# An antibody Fv against a beta-propeller lactonase family protein

The starting design is an antibody Fv whose heavy- and light-chain loops rest on a largely loop-built surface of a beta-propeller fold lactonase family protein from Variovorax sp. 38R.

Target sequence: MSTVATNDYPRAVAVDPTGRFAYVANLVSRTVSTYAIDPVTGALSPLAVPTVATENAPHSVTVDPSGRFAYVANRGSNTLSAYAIDSHSGALSPLARPAVATGSSPVAIAPAR

Starting design: VH: EVQLVESGGGLVQPGGSLRLSCAASEFTISSYFMSWVRQAPGKGLEWVSVITDFGDILYADSVKGRFTISRDSSKNTLYLQMNSLRAEDTAVYYCARGNSYWDFDYWGQGTLVTVSS VL: DIQMTQPPSPLFASVGDRVTITCRASQSISKYLAWYQQKPGKAPKLLIYKASTLQSGVPSRFSGSGSETEFTLTISSLQPDDFATYYCQQSQSVPFTFGQGTKVEIK

Computed backbone of the complex, before any changes:
Amino acid sequence: MSTVATNDYPRAVAVDPTGRFAYVANLVSRTVSTYAIDPVTGALSPLAVPTVATENAPHSVTVDPSGRFAYVANRGSNTLSAYAIDSHSGALSPLARPAVATGSSPVAIAPAR
Amino acid sequence: EVQLVESGGGLVQPGGSLRLSCAASEFTISSYFMSWVRQAPGKGLEWVSVITDFGDILYADSVKGRFTISRDSSKNTLYLQMNSLRAEDTAVYYCARGNSYWDFDYWGQGTLVTVSS
Amino acid sequence: DIQMTQPPSPLFASVGDRVTITCRASQSISKYLAWYQQKPGKAPKLLIYKASTLQSGVPSRFSGSGSETEFTLTISSLQPDDFATYYCQQSQSVPFTFGQGTKVEIK
């Protein structure tokens, strides 16, 4: 009751700003586990799609202050994975990597590689 | 060329201890995932432990609480401290380099550990 | 634990043969599989990682395929240097497990 299963080798956890969702970076399985947080008990329940893929060795996870985005640092591939957070369900959806237009701005904020 | 040289193997009684060393050259061990993998005589391969380049450590269940992996960056050397040794720990112990794919791209030639009365 | 099963050893073959070695995982490992070659008295050598990516310095006669639970190492034309034991290894989850090995012997 006090613990919930996650994927292989949970390394880091983040909670969204509203306290409704939790996200766990799983170092070995290359996933983020996603949970709803019970507002009274604090208990974690897996979301309908309980995991989302990352790149190698996800080491940390952060939810932005607005609660709209999550970012995972993949120490093994030296990349960031970026996700949109569904405001109702808490589900993570991969963001498209920003295109770095060679004829305009080469700067990208989202991780590549 | 990348080289890994293990040492410290030998004959030890059950319940005893050994410390294995793996000296690396031509690369910096703290920049890679470093593992110990063992092979019992005439048997297959068994992963034992890994230390990642960012310092996280994982062990096989069969050795948890008895073995400790560590490294010394100033000596470019990986270690395996083996305590409470059992007969089933008898094997050639390989030092292996890897990366975030959790595979093993360079191996030493191994050092034999024999646990016997 | 994810169990990795390889066919019974030995596998007898002649120089020039096309040799196929299979490896089956007890559950999906996506493409996170490596192949190693080991000769008697020597350390294993990485041949293939991510199921199909050839390690640098490995001859192109070696190739890998498969995903999820079924994987294959192929040697397109066996050379004298290829008589050895071949291991598969999954890297999807801890513990990182190996198959029991498939020995390729001269016929």

Binder residues carry the prefix H: (heavy) or L: (light), and target residues have none. Numbering runs sequentially along each chain, without an antibody scheme. All structures and outcomes here are computational, predicted by a model rather than measured in an assay.

In CDR-H2, H:Phe54 lies against Leu27, Ala57, His59 and Arg75, H:Asp56 forms a salt bridge with Arg11, and H:Leu58 meets Tyr9. In CDR-H3, H:Ser100 hydrogen-bonds to Asn56 and the Gly76 backbone, H:Tyr101 leans on Asn56, and H:Trp102 covers Leu27 and Val28. The light chain reaches Arg30 through L:Tyr32 and L:Ser91, Asp8 through L:Ser93 and L:Val94, and Val28 through L:Val94 and L:Phe96.

Each candidate is built from and compared with the working design, the best found up to that point.

## H:D56E/H:Y101E

H:D56E/H:Y101E is favored by the calculation. H:Glu56 keeps the Arg11 salt bridge and, one methylene longer, reaches Leu27. Where the tyrosine only leaned on Asn56, H:Glu101 hydrogen-bonds to it and engages Arg30 through a salt bridge and a backbone hydrogen bond. Pairing a second arginine with a carboxylate plausibly helps, although the edits are not separated. Both enter the working design.

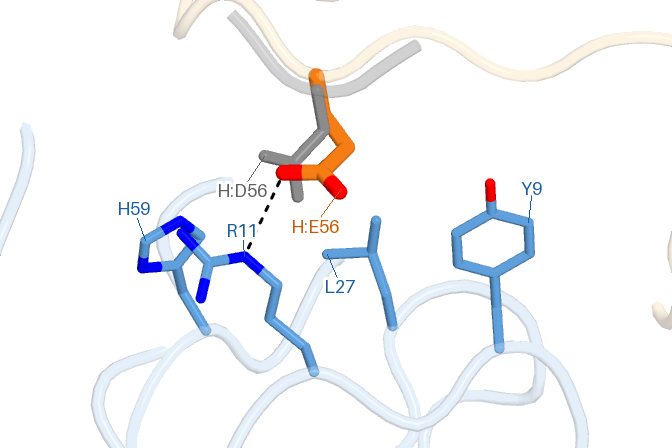
H:D56E beside Tyr9, Arg11, Leu27 and His59, with the old side chain gray, the new one orange and target residues blue. In every panel, a dashed line is a polar contact in that particular model; only those that persist from model to model count as bonds in the text.

## H:F54W/H:G98T/H:S100M/L:V94M

With H:F54W/H:G98T/H:S100M/L:V94M, predicted binding is improved. The broader ring of H:Trp54 retains Ala57, His59 and Arg75 and exchanges Leu27 for Gly76. H:Met100 gives up serine's side-chain hydrogen bonds and lies along Asn56 and Ser77. L:Met94 adds contact with Tyr9, its backbone bonding to Asn7 instead of Asp8, while H:Thr98 makes no lasting contact. Greater nonpolar coverage may explain the gain, and all four edits are carried forward.

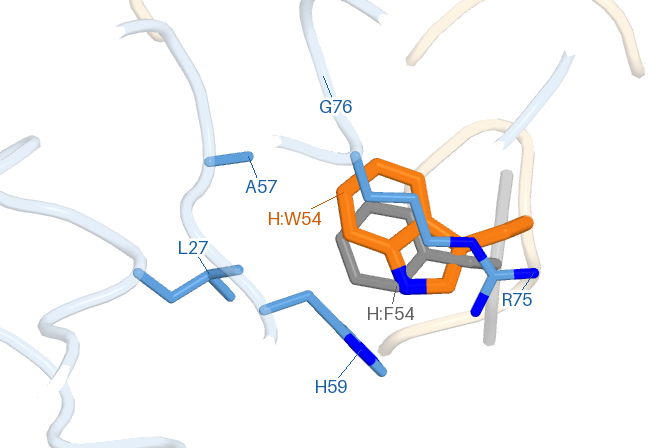
H:F54W among Leu27, Ala57, His59, Arg75 and Gly76.

## H:E56W/L:Y32I/L:S93Y/L:F96Y

H:E56W/L:Y32I/L:S93Y/L:F96Y is strongly disfavored and is set aside. The candidate cannot be placed reliably on the target, so its contacts are unknown. Removing the acid paired with Arg11 is one suspect, but residues touching Arg30, Asp8 and Val28 also change.

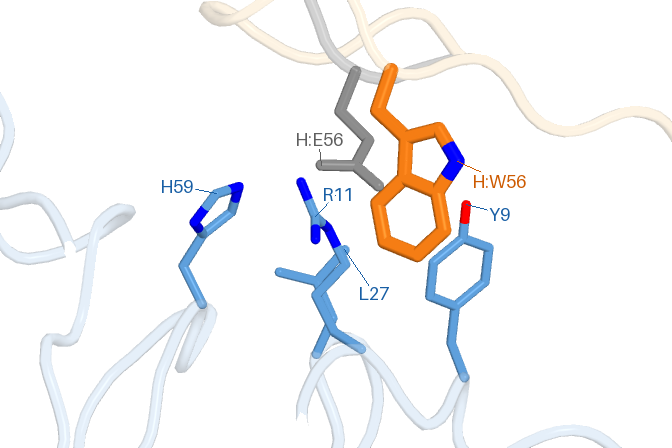
H:E56W laid onto the earlier design's pose, near Tyr9, Arg11 and Leu27.

## L:S91I/L:Q92M

L:S91I/L:Q92M greatly reduces predicted binding and is dropped. No dependable pose emerges. L:Ser91 hydrogen-bonds to Arg30 through both backbone and side chain, whereas L:Gln92 only grazes the target. A branched isoleucine lacks the hydroxyl and may crowd the arginine.

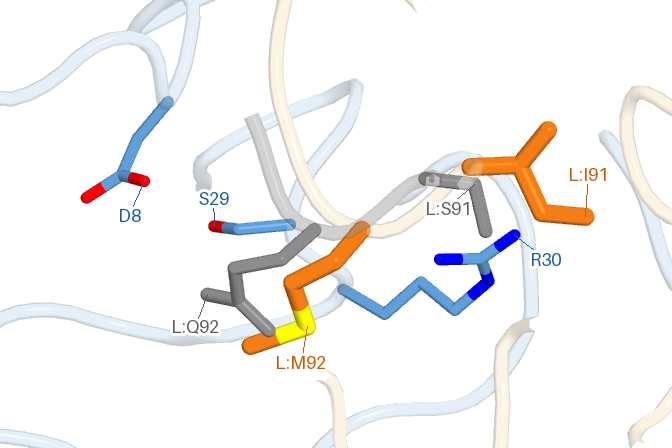
L:S91I/L:Q92M beside Asp8, Ser29 and Arg30.

## H:E101W/H:W102I

For H:E101W/H:W102I, predicted binding falls sharply, and the working design stands. The edits remove both the charge facing Arg30 and the indole that covers Leu27 and Val28 and bonds to the Val28 backbone. Either loss could matter, and the modelled placement is too uncertain to distinguish them.

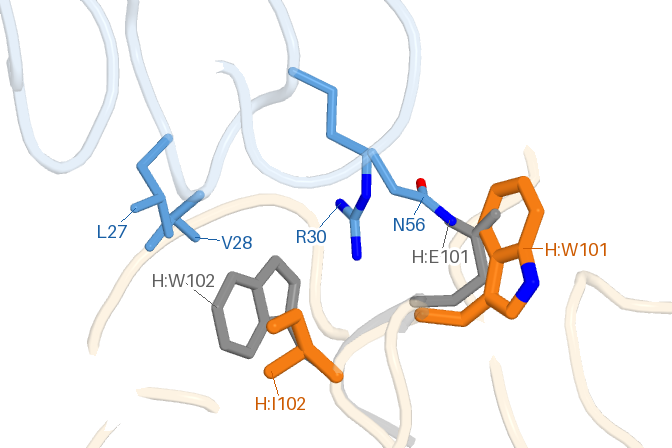
H:E101W/H:W102I with Leu27, Val28, Arg30 and Asn56.

## H:W54L/L:M94S

H:W54L/L:M94S is heavily disfavored by the calculation and is not kept. H:Leu54 touches His59 and Arg75 but loses Ala57 and Gly76. L:Ser94 bonds to Asp8 in place of Asn7 and leaves Tyr9 and Val28. The pose shifts, and H:Met100 parts from Asn56. A new salt bridge between H:Asp53 and Arg75 apparently cannot repay the lost packing.

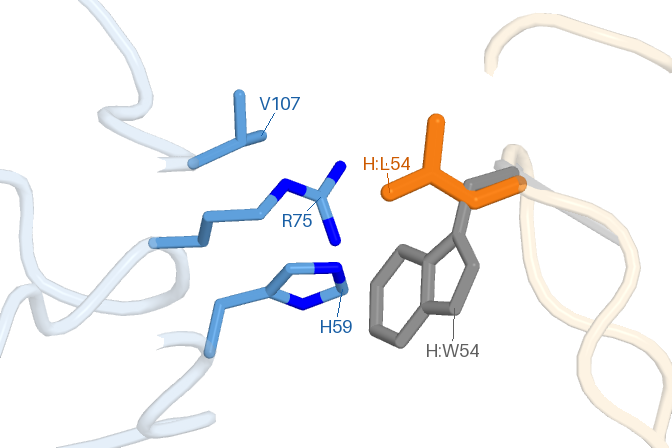
H:W54L near His59, Arg75 and Val107, with the old binder laid onto the new pose.

## H:W54Q/H:E56Y

With H:W54Q/H:E56Y, predicted binding is much reduced, and neither edit is retained. The binder finds no trustworthy orientation, perhaps because CDR-H2 loses both its broad ring against His59 and Arg75 and its negative charge beside Arg11.

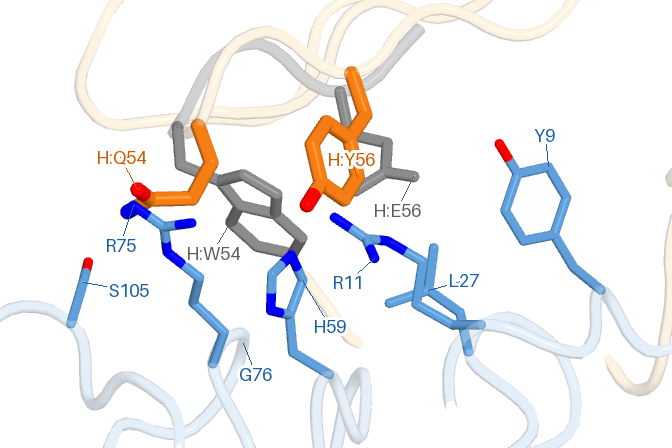
H:W54Q/H:E56Y laid onto the earlier design's pose, near Tyr9, Arg11, His59 and Arg75.

## H:E56F/H:M100P

H:E56F/H:M100P is disfavored by a wide margin and is discarded. H:Phe56 contacts Tyr9 and Leu27 but cannot supply the Arg11 salt bridge or the Tyr9 hydrogen bond. H:Pro100, which has no amide hydrogen and restricts the loop, loses the backbone bond to Asn56, while neighboring H:Glu101 loses its own to Arg30. Nonpolar contact seems a poor substitute for these polar links.

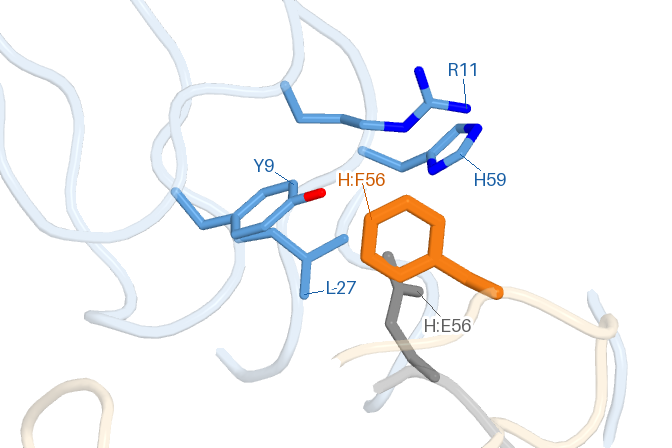
H:E56F among Tyr9, Arg11, Leu27 and His59.

## L:Q27Y/L:Y32Q

L:Q27Y/L:Y32Q reduces predicted binding, so the working design stays. Position L:27 only brushes the target with either residue. L:Gln32 keeps contact with Arg30 and adds a hydrogen bond, yet the backbone bonds from H:Glu101 and L:Ser91 to that arginine disappear. The new bond may come at the expense of the surrounding network.

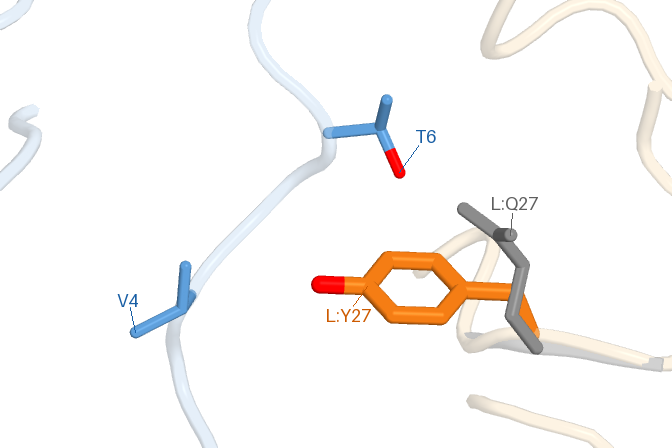
L:Q27Y near Val4 and Thr6, with the old binder laid onto the new pose.

## H:E101M/L:P95S

Under H:E101M/L:P95S, predicted binding drops steeply, and the pair is rejected. H:Met101 preserves the backbone bond to Arg30 but loses the salt bridge and the hydrogen bond to Asn56. Position L:95 has no steady contact before or after. The missing carboxylate is the likelier cause, though removing proline could also loosen CDR-L3.

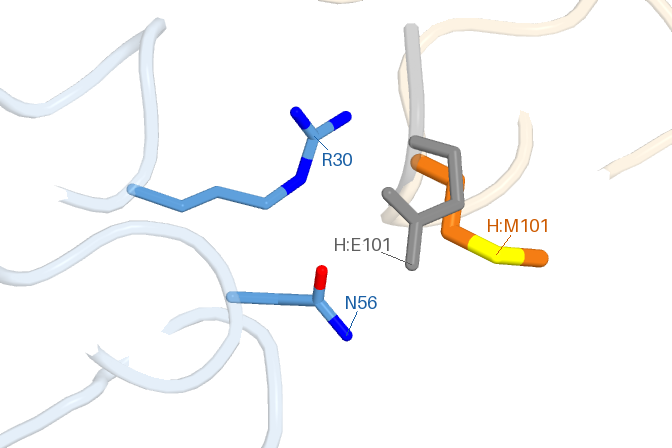
H:E101M beside Arg30 and Asn56.

## H:F33W/H:D105E

H:F33W/H:D105E improves predicted binding. Whereas H:Phe33 scarcely reaches Gly76, H:Trp33 rests on both Ala57 and Gly76, small residues that let a flat ring approach closely. Neither acid at H:105 holds a target contact, so the added packing is the more plausible explanation, though it is not tested alone. Both edits join the working design.

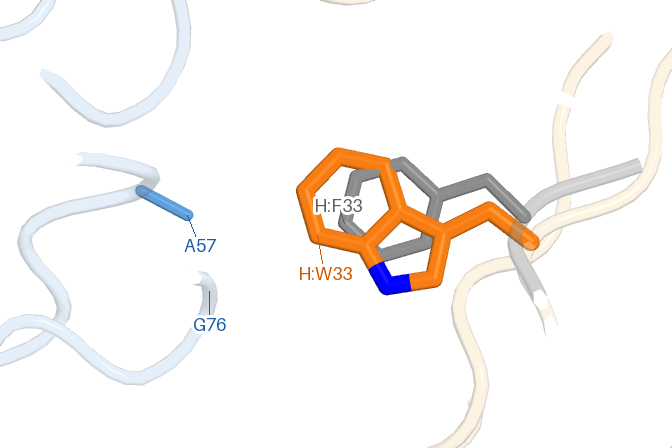
H:F33W beside Ala57 and Gly76.

## H:W54D/H:M100H

H:W54D/H:M100H is strongly disfavored by the calculation and goes no further. H:Asp54 hydrogen-bonds to His59 and, together with H:Asp53, forms salt bridges with Arg75, but it abandons Ala57 and Gly76. H:His100 trades Asn56 and Ser77 for Gly76. Around this arginine, charge pairing may be worth less than a broad covering surface, since charged groups are costly to strip of water.

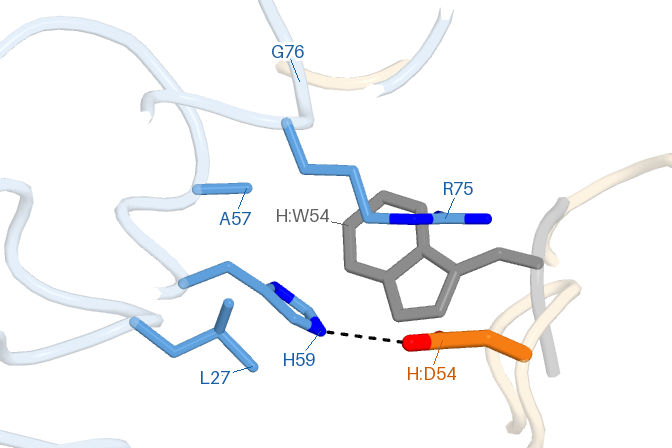
H:W54D among Leu27, Ala57, His59, Arg75 and Gly76.

## H:W33K/H:W54E/H:M100G/L:S91W

With H:W33K/H:W54E/H:M100G/L:S91W, predicted binding is greatly reduced, and the working design is unaltered. Both indoles over Ala57 and Gly76 go, as does the methionine on Asn56, while a bulky ring replaces the serine at Arg30. Without a reliable pose, the loss cannot be apportioned.

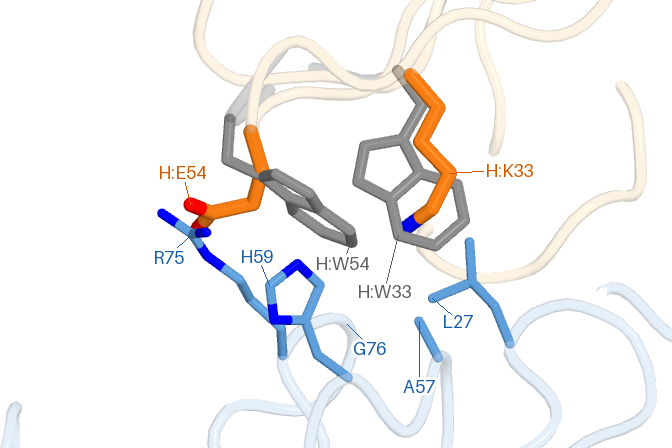
H:W33K/H:W54E laid onto the earlier design's pose, near Ala57, His59, Arg75 and Gly76.

## H:W54E/H:M100H/H:W102I/L:S91Y

H:W54E/H:M100H/H:W102I/L:S91Y is heavily disfavored and is left behind. The calculation settles on no convincing arrangement. Losing two contacting tryptophans and enlarging L:Ser91 are plausible causes, consistent with earlier candidates that change these positions.

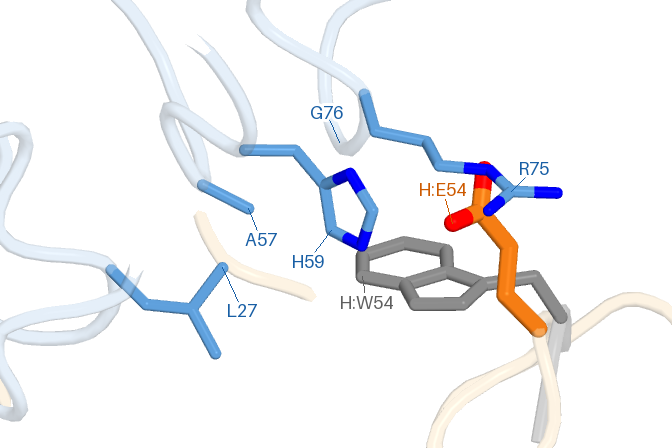
H:W54E laid onto the earlier design's pose, near Leu27, Ala57, His59 and Arg75.

## H:D103N/L:K31I

H:D103N/L:K31I leaves predicted binding essentially unchanged and is not adopted. Neither position makes steady contact with the target before or after, which probably explains why removing these two charges matters so little.

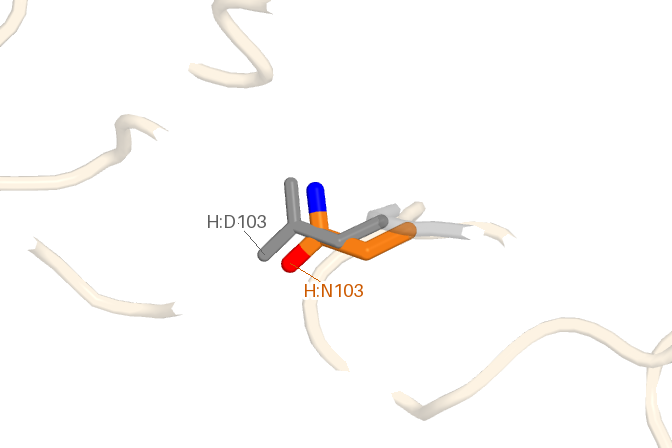
H:D103N, with no target residue close enough to be drawn.

## H:W54F/H:M100P

For H:W54F/H:M100P, predicted binding is reduced, and the edits are not carried forward. H:Phe54 recovers its starting contacts, gaining Leu27 and losing Gly76. H:Pro100 again forfeits the backbone bond to Asn56, and the side-chain bonds of L:Ser91 to Arg30 and L:Ser93 to Asp8 also go. Keeping an aromatic ring may be why this loss is milder than with other replacements of H:Trp54.

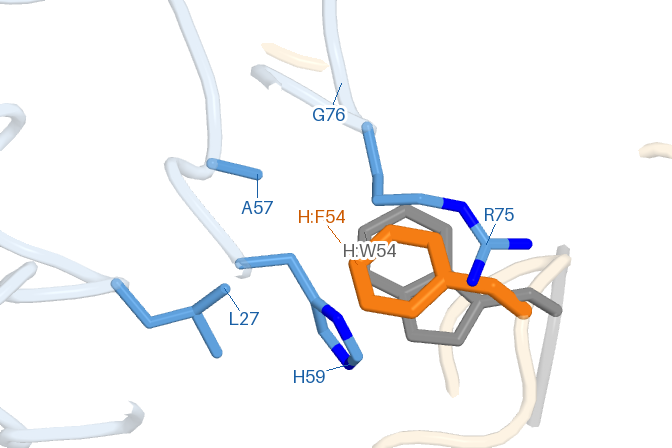
H:W54F among Leu27, Ala57, His59, Arg75 and Gly76.

## The resulting design and the target's preferences

The best design overall carries H:F33W/H:F54W/H:D56E/H:G98T/H:S100M/H:Y101E/H:D105E/L:V94M. Its predicted binding is greatly improved over the start, and its modelled interface is moderately confident.

Final design: VH: EVQLVESGGGLVQPGGSLRLSCAASEFTISSYWMSWVRQAPGKGLEWVSVITDWGEILYADSVKGRFTISRDSSKNTLYLQMNSLRAEDTAVYYCARTNMEWDFEYWGQGTLVTVSS VL: DIQMTQPPSPLFASVGDRVTITCRASQSISKYLAWYQQKPGKAPKLLIYKASTLQSGVPSRFSGSGSETEFTLTISSLQPDDFATYYCQQSQSMPFTFGQGTKVEIK

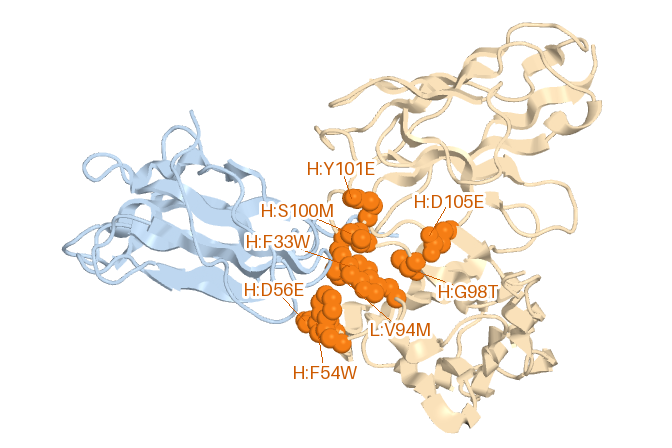
The whole final complex, with the target pale blue, the binder pale orange and side chains that differ from the start as orange spheres.

Every candidate combines edits, so preferences at single positions remain inferences. The predictions favor treating the target's three interface arginines differently. Arg11 takes a glutamate at H:56, which also bonds to Tyr9. Arg30 takes a glutamate at H:101, supported by a small serine at L:91 and a tyrosine at L:32. Arg75, with neighboring His59, Ala57 and Gly76, appears better served by broad aromatic cover, supplied across that patch by tryptophans at H:54 and H:33.

Around these sites, the favored design places H:Trp102 over Leu27 and Val28, a methionine with a backbone bond to Asn56 at H:100, and another methionine across Tyr9 and Val28 at L:94. H:Leu58 and L:Phe96 add to that nonpolar surface.

The predictions argue against combinations that replace either interface glutamate with an aromatic or nonpolar residue, shrink the contacting tryptophans, put an acid at H:54 or proline at H:100, or enlarge L:Ser91. They favor extending the packing while keeping the existing polar network intact.